Fitting a minibinder to a DUF2591 protein

A phenylalanine juts from a short helical stretch of the target, a DUF2591 domain-containing protein from Pseudomonadota. The site around it offers tryptophans, prolines and an acidic patch to a helical minibinder of 94 residues. All structures and binding effects here are computed, not measured, and may be mistaken.

Target sequence: MMRVTSLEGPLLDFWVAKSENLKLLPEPGEDGLRHVNGSGYWHPGTYHPSSDWSQGGAIVANDWYAIEDALIEWFGINWPFIKAITDTPLKWLMRAYVKTKFGDEVEEVENLLPGQ

Starting binder: SEVEEFLSEEDKKDFALFQKIKKAIKEGAPPEEIVELAKPFIEKQGIFQVLQIVRNARKSKNFIKFLKLLIKAVKDKHFKKILEKMLKIAEEEQ

The two are predicted to dock like this:
């Protein structure tokens, strides 16, 4: 088990995709997410909501109240004033989103791009 | 954890401003007043403070008008898009 508060980069983006239960169907042969339902593997080249506001911002807009509740549970009501969080806001917003769906811990995933 | 309990002088001022805004929302202040009070957060790109204000205003009578005024005041392109999507969701709920 891995702490959600430790997720970052492609691993965080993978768990965000699982939290969305999205059917991300990238074009064949492109770098990017191949499947969202667990039948394939993730490629971080096109799906990076934790570093791309155009992707992560929609998640925040859709689920803001649950995301804020998760941040309050981790950090208390003063969370908007904690500089470590406010310096990397999209990362923490996406971690909080994963918490809303899976809780504080998730299964470890060692290989996001399995050998073919 | 002791460091997390002590706010800088600037953070104390921001916290006090946030409490004033929250009180004004609870007392039914017009949306124009709320956006004006929130301007220091908007101008320094305090996305978290602004989003928390949106949460506090969600049940307010003029929430749609508040969001429209807030979108007009925000300059950051990505932040504006987040608020525009919240506006669309709020309009669909009415």
């Amino acid at each position: 088990m891995m702490r959600v508060t430790s997720l970052e980069g492609p691993l965080l983006d993978f768990w965000v995709a699982k939290s969305e239960n999205l059917k991300l169907l990238p074009e064949p042969g492109e770098d990017g997410l191949r499947h969202v339902n667990g039948s394939g593997y993730w490629h971080p080249g096109t799906y990076h909501p934790s570093s791309d506001w155009s992707q992560g911002g929609a998640i925040v807009a859709n689920d803001w109240y649950a995301i804020e509740d998760a941040l309050i549970e981790w950090f208390g009501i003063n969370w908007p004033f904690i500089k470590a969080i406010t310096d990397t806001p999209l990362k923490w917003l996406m971690r909080a989103y994963v918490k809303t769906k899976f809780g504080d811990e998730v299964e470890e995933v060692e290989n996001l791009l399995p050998g073919q | 954890s002791e460091v997390e309990e002590f706010l800088s002088e600037e953070d104390k001022k921001d916290f006090a401003l946030f409490q004033k805004i929250k009180k004004a929302i609870k007392e039914g202040a017009p949306p124009e007043e709320i956006v004006e009070l929130a301007k220091p957060f908007i101008e320094k790109q305090g996305i978290f403070q602004v989003l928390q204000i949106v949460r506090n205003a969600r049940k307010s009578k003029n929430f749609i008008k508040f969001l429209k005024l807030l979108i007009k005041a925000v300059k950051d392109k990505h932040f504006k898009k987040i608020l525009e999507k919240m506006l669309k969701i709020a309009e669909e709920e009415q």

Each variant is compared with the baseline, the best design up to that point.

What does F15Y do in the binder's second helix? Computed binding stays about level. Phe15 rests against target Phe81, and tyrosine keeps that contact while also reaching target Asn78. The extra reach brings no clear benefit, so Phe15 stays.

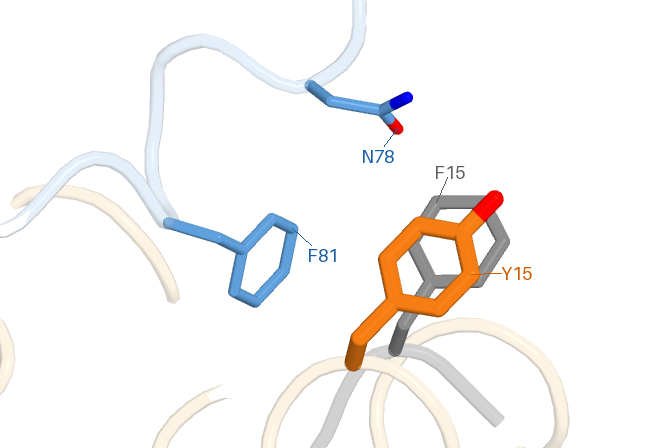
F15Y beside target Asn78 and Phe81, with the old side chain gray, the new one orange and target residues blue. Dashes in these pictures mark polar contacts in a single prediction; some don't hold up in repeat predictions, and the text doesn't count them.

How does I47T fare in the fourth helix? It ranks worse. Ile47 lies against target Trp53 and Pro89, and with threonine the complex cannot be modelled reliably. A smaller, polar side chain probably covers those rings poorly.

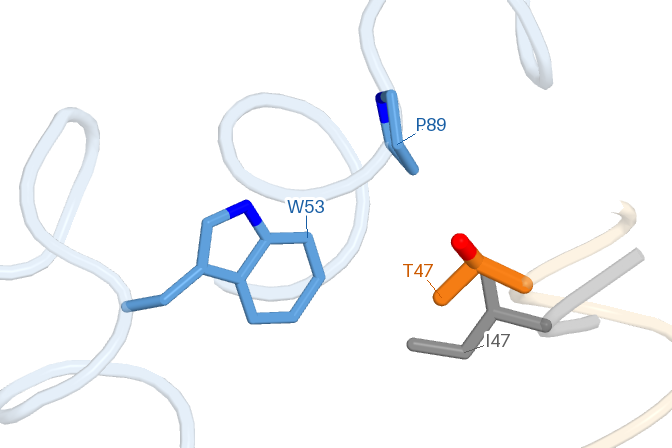
I47T with target Trp53 and Pro89.

Does L51I, a turn further along, matter? It brings a predicted loss. Leu51 sits on target Trp64, while the isoleucine variant's placement is uncertain. Both residues are equally large and greasy, so branching nearer the backbone may be what spoils the fit.

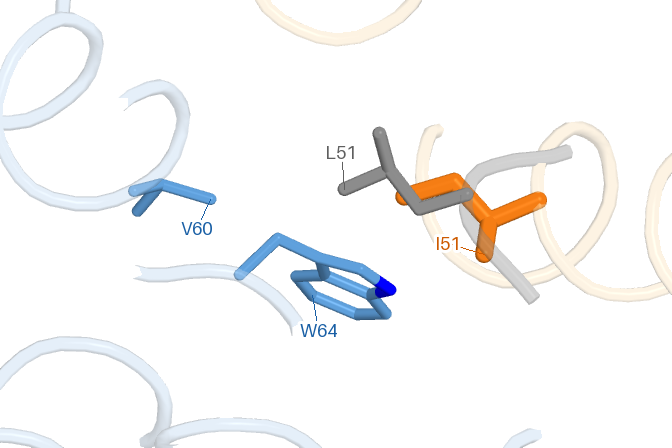
L51I with target Val60 and Trp64.

What about I82F in the sixth helix? This variant is expected to be a weaker binder. The binder's Ile82 nestles against target Trp53, Gly57 and Ala61, and phenylalanine yields no dependable arrangement. Glycine and alanine let a helix approach closely, perhaps too closely to admit a ring.

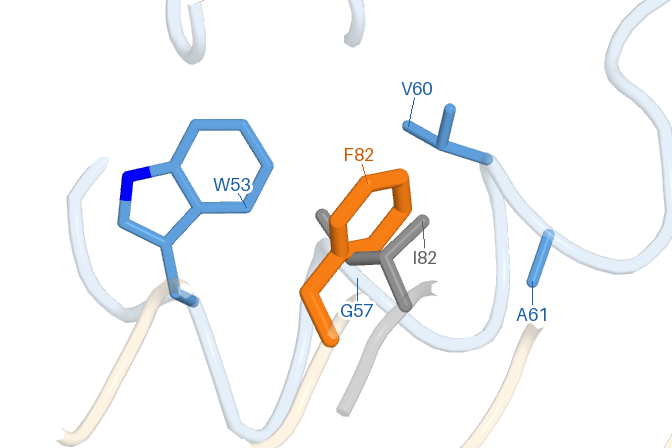
I82F with target Trp53, Gly57, Val60 and Ala61.

Back in the fourth helix, what follows from R58S? The ranking hardly moves. Arg58 leans on target Tyr65 and hydrogen-bonds to it. Serine touches target Trp64 instead, as does the binder's Arg55 in this variant. The hydrogen bond looks dispensable, but without a gain the baseline keeps arginine.

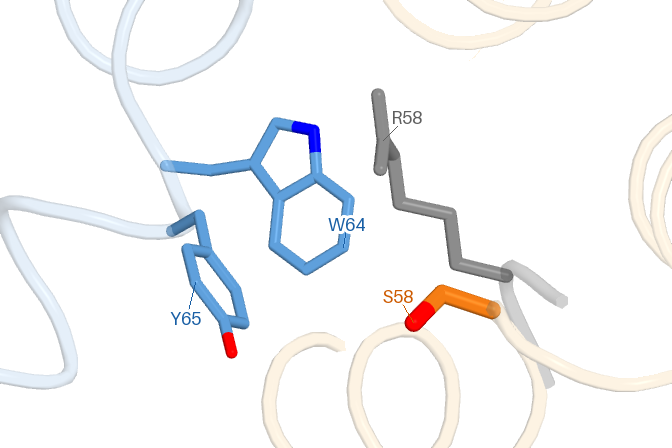
R58S with target Trp64 and Tyr65.

And R58L at the same spot? Computed binding goes down, and no trustworthy pose emerges. Losing arginine's bond to target Tyr65 is an unlikely explanation, since serine loses it too. The position may prefer polar side chains, though the contacts cannot settle that.

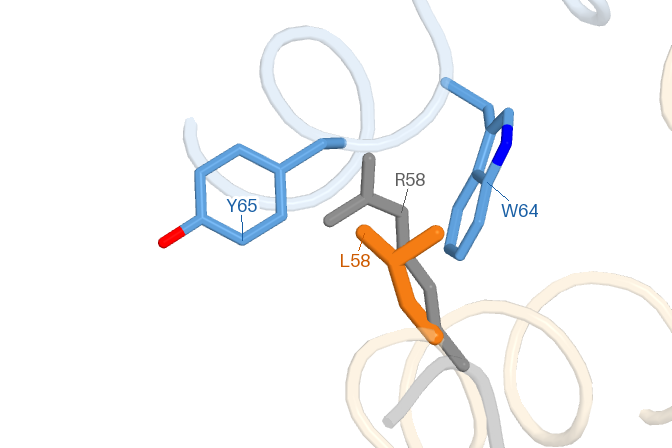
R58L with target Trp64 and Tyr65.

What happens with V3F in the first helix? It gives a predicted gain and becomes the baseline. Val3 has no consistent contact with the target, whereas phenylalanine reaches target Asn78, Phe81 and Ile82. The ring joins the binder's aromatic cluster around Phe81, plausibly burying more nonpolar surface.

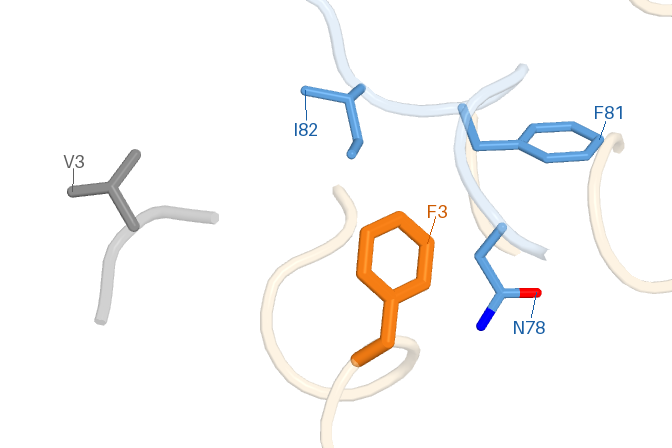
V3F with target Asn78, Phe81 and Ile82, the old binder laid onto the new pose.

How does Q52H play out in the fourth helix? It ranks better and is carried forward. Gln52 hydrogen-bonds to target Glu68 and the backbone of target Ile77, and touches Glu68 and Pro80. Histidine keeps the Glu68 bond and both packing contacts, but trades the backbone bond for packing against Ile77. A flat ring that can also donate a hydrogen bond seems suited to this partly acidic, partly greasy spot.

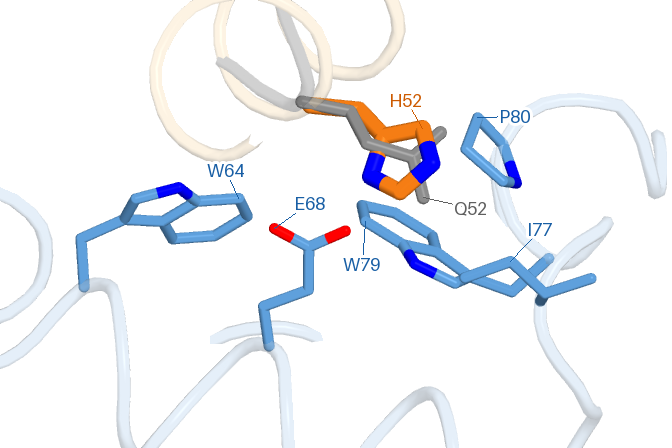
Q52H with target Trp64, Glu68, Ile77, Trp79 and Pro80.

What comes of M86Q in the sixth helix? The predicted loss is large. Met86 fits against target Ala61 and Trp64, while glutamine only grazes target Trp64 and Tyr65. The fourth helix suffers too: binder Phe48 loses target Ile85, and Leu51 and Arg55 lose backbone-mediated hydrogen bonds to target Trp64 and Tyr65, respectively. A polar amide on this hydrophobic patch apparently loosens the wider interface.

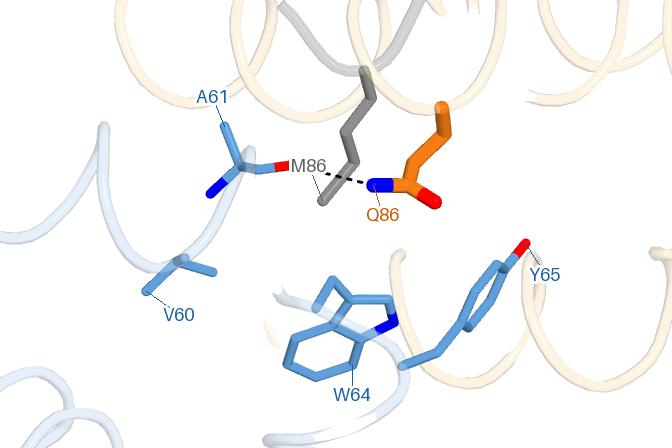
M86Q with target Val60, Ala61, Trp64 and Tyr65.

How does the fourth helix take Q49M? Computed binding goes up, making this the new baseline. Gln49 touches target Phe81 and hydrogen-bonds to the backbone of target Pro80. Methionine gives up the bond and lies against both rings, which likely suit its flexible, nonpolar chain. Other contacts shift as well: binder Phe79 gains target Trp53, while binder Phe3, Phe15 and Phe48 lose target Ile82, Asn78 and Pro80, respectively.

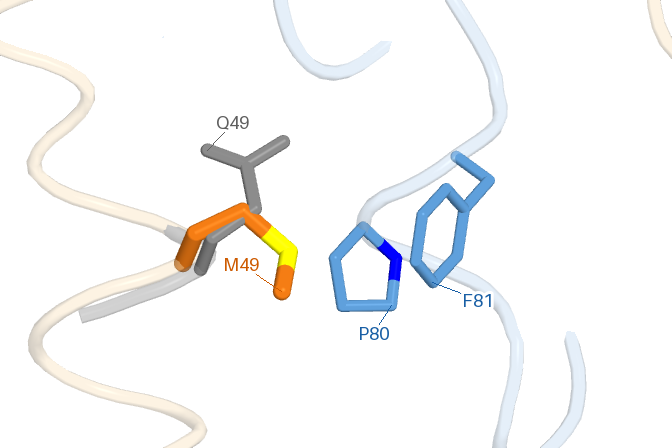
Q49M with target Pro80 and Phe81.

Next door, what is the effect of F48P? The variant is expected to be a stronger binder, and the mutation is kept. Phe48 spans target Trp79, Ile85, Thr86, Pro89 and Leu93, of which proline retains only Trp79 and Pro89. Binder His52 regains packing against target Glu68 and Ile77, and binder Phe79 leaves target Trp53. The contacts alone do not explain the gain. Proline often fits near the start of a helix, and may stiffen this one or let it settle differently.

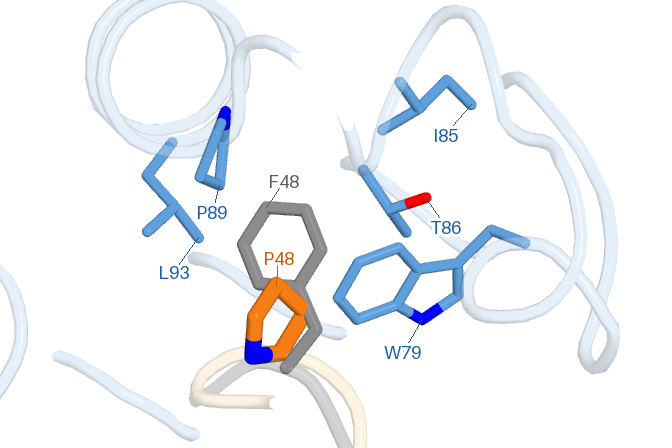
F48P with target Trp79, Ile85, Thr86, Pro89 and Leu93.

Does H78D in the sixth helix change anything? It ranks about the same, so His78 remains. Histidine touches target Trp53 and Ser54, and aspartate only Trp53. This suggests that neither the ring nor the Ser54 contact is essential.

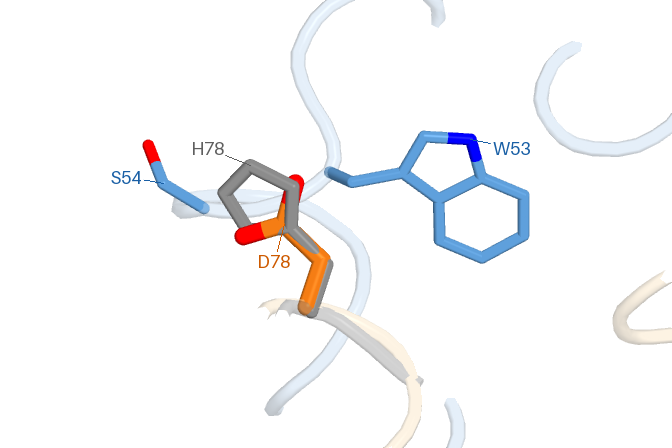
H78D with target Trp53 and Ser54.

Where does R55N in the fourth helix land? Predicted binding is essentially unchanged. Arg55 lies along target Tyr65 and Glu68 and forms salt bridges with Glu68 and Asp69. Asparagine keeps the packing and hydrogen-bonds to Glu68, which may offset the missing charge. The baseline retains arginine.

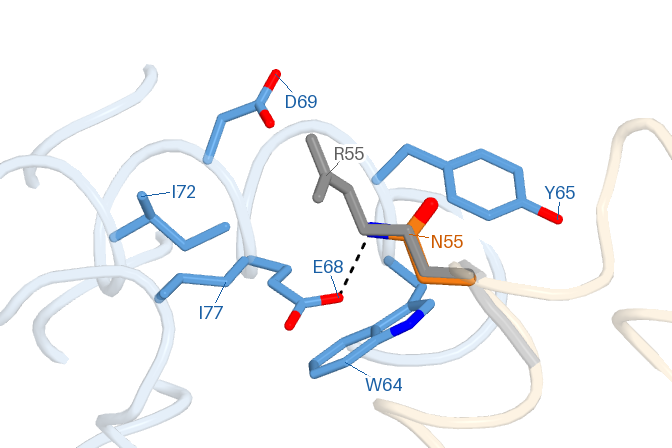
R55N with target Trp64, Tyr65, Glu68, Asp69, Ile72 and Ile77.

What does F15Y do on the present baseline? Again there is no clear predicted change, and it is not adopted. Either ring rests on target Phe81, and the hydroxyl finds no steady partner.

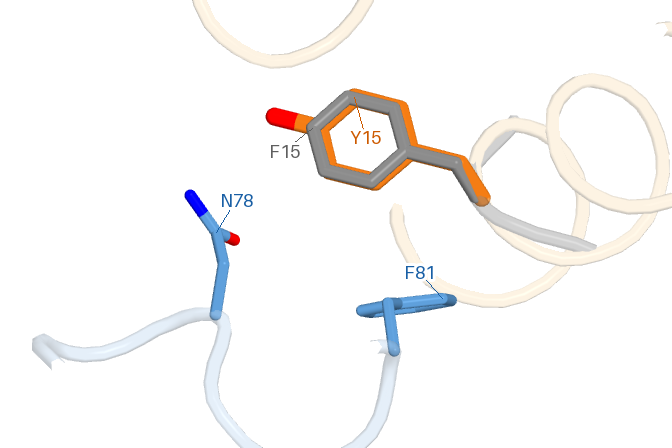
F15Y with target Asn78 and Phe81.

How does R55Q compare with the baseline? It ranks worse. Glutamine still touches target Tyr65 and Glu68, but has neither arginine's salt bridges nor asparagine's hydrogen bond. Together, these variants suggest that a polar link to Glu68 matters more than positive charge itself.

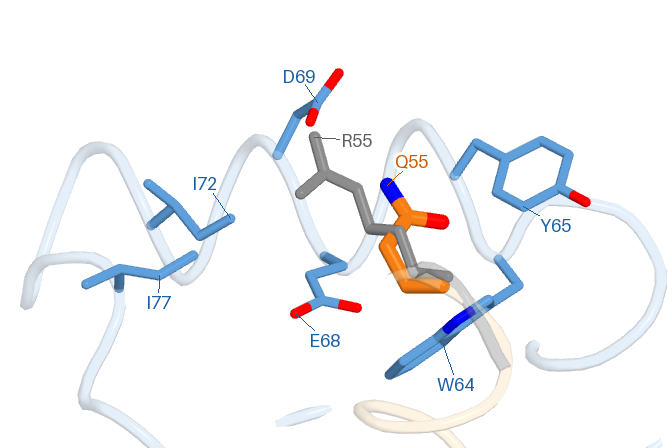
R55Q with target Trp64, Tyr65, Glu68, Asp69, Ile72 and Ile77.

What about K85R in the sixth helix? Computed binding holds steady, and lysine stays. Lys85 touches target Ala61 and Asn62, hydrogen-bonding to the latter, while arginine lies over target Ala58 and Ala61. Either long side chain seems able to cover this surface, with or without the bond.

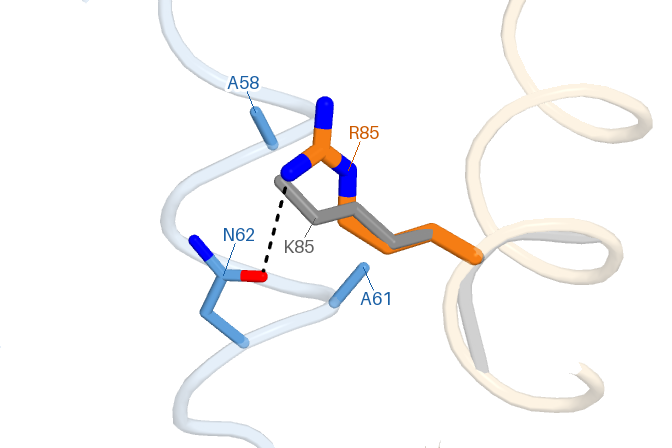
K85R with target Ala58, Ala61 and Asn62.

What results from F15E in the second helix? A predicted loss. Glutamate still touches target Phe81, and binder Asp14 now does too, but binder Phe3 loses that contact. Phe81 thus exchanges aromatic neighbours for acidic ones, probably a poor trade for a nonpolar ring.

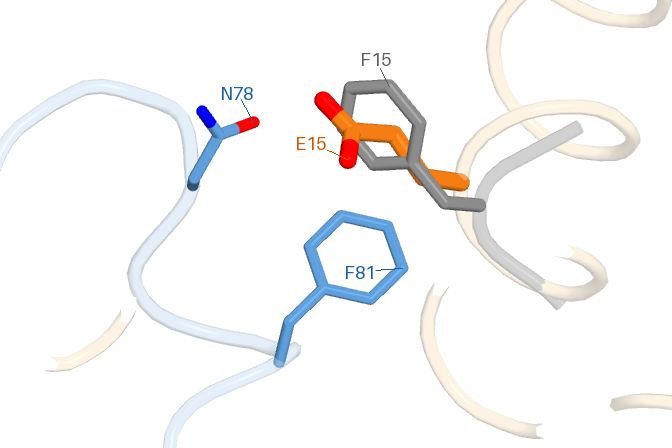
F15E with target Asn78 and Phe81.

And how does I82F fare on this baseline? It ranks far worse. Isoleucine's fit against target Trp53, Gly57 and Ala61 again gives way to an unreliable model, consistent with too little room for a ring.

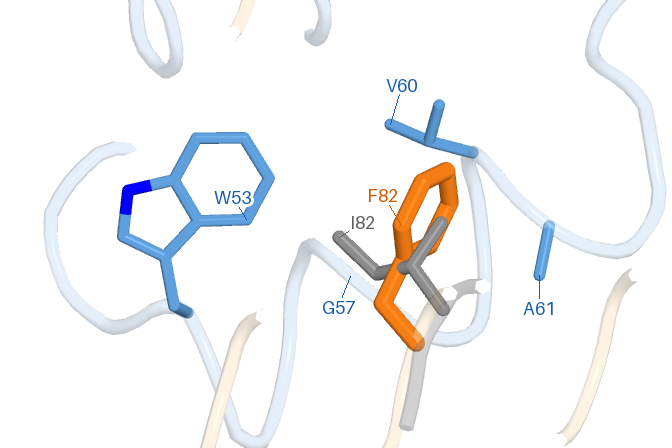
I82F with target Trp53, Gly57, Val60 and Ala61.

The best design overall carries V3F/F48P/Q49M/Q52H. It ranks far better than the start, and its interface is predicted with confidence.

Final binder: SEFEEFLSEEDKKDFALFQKIKKAIKEGAPPEEIVELAKPFIEKQGIPMVLHIVRNARKSKNFIKFLKLLIKAVKDKHFKKILEKMLKIAEEEQ

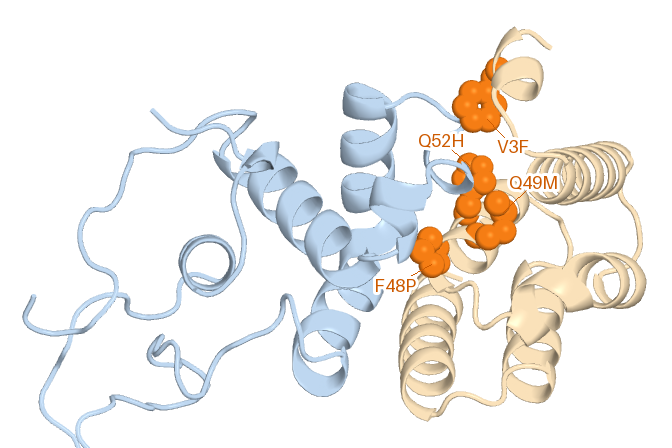
The final complex, with the target pale blue, the binder pale orange and side chains that differ from the start as orange spheres.

The predictions favor a nonpolar collar around target Phe81, built from binder Phe3, Phe15, Phe18 and Met49, with tyrosine tolerated at 15. They also favor closely fitted aliphatic side chains on the target's tryptophans: binder Ile47 and Ile82 on Trp53, and Leu51 and Met86 on Trp64. Compact proline is preferred to phenylalanine at binder position 48, beside target Trp79 and Pro89. Target Glu68 calls for polar partners, namely histidine at 52 and arginine or asparagine at 55.

Binder positions 58, 78 and 85 appear more forgiving, accepting serine, aspartate and arginine, respectively. The changes to avoid, by these predictions, are above all glutamine at 86 and a bulky ring at 82, followed by threonine at 47, isoleucine at 51, glutamine at 55, leucine at 58 and an acid at 15.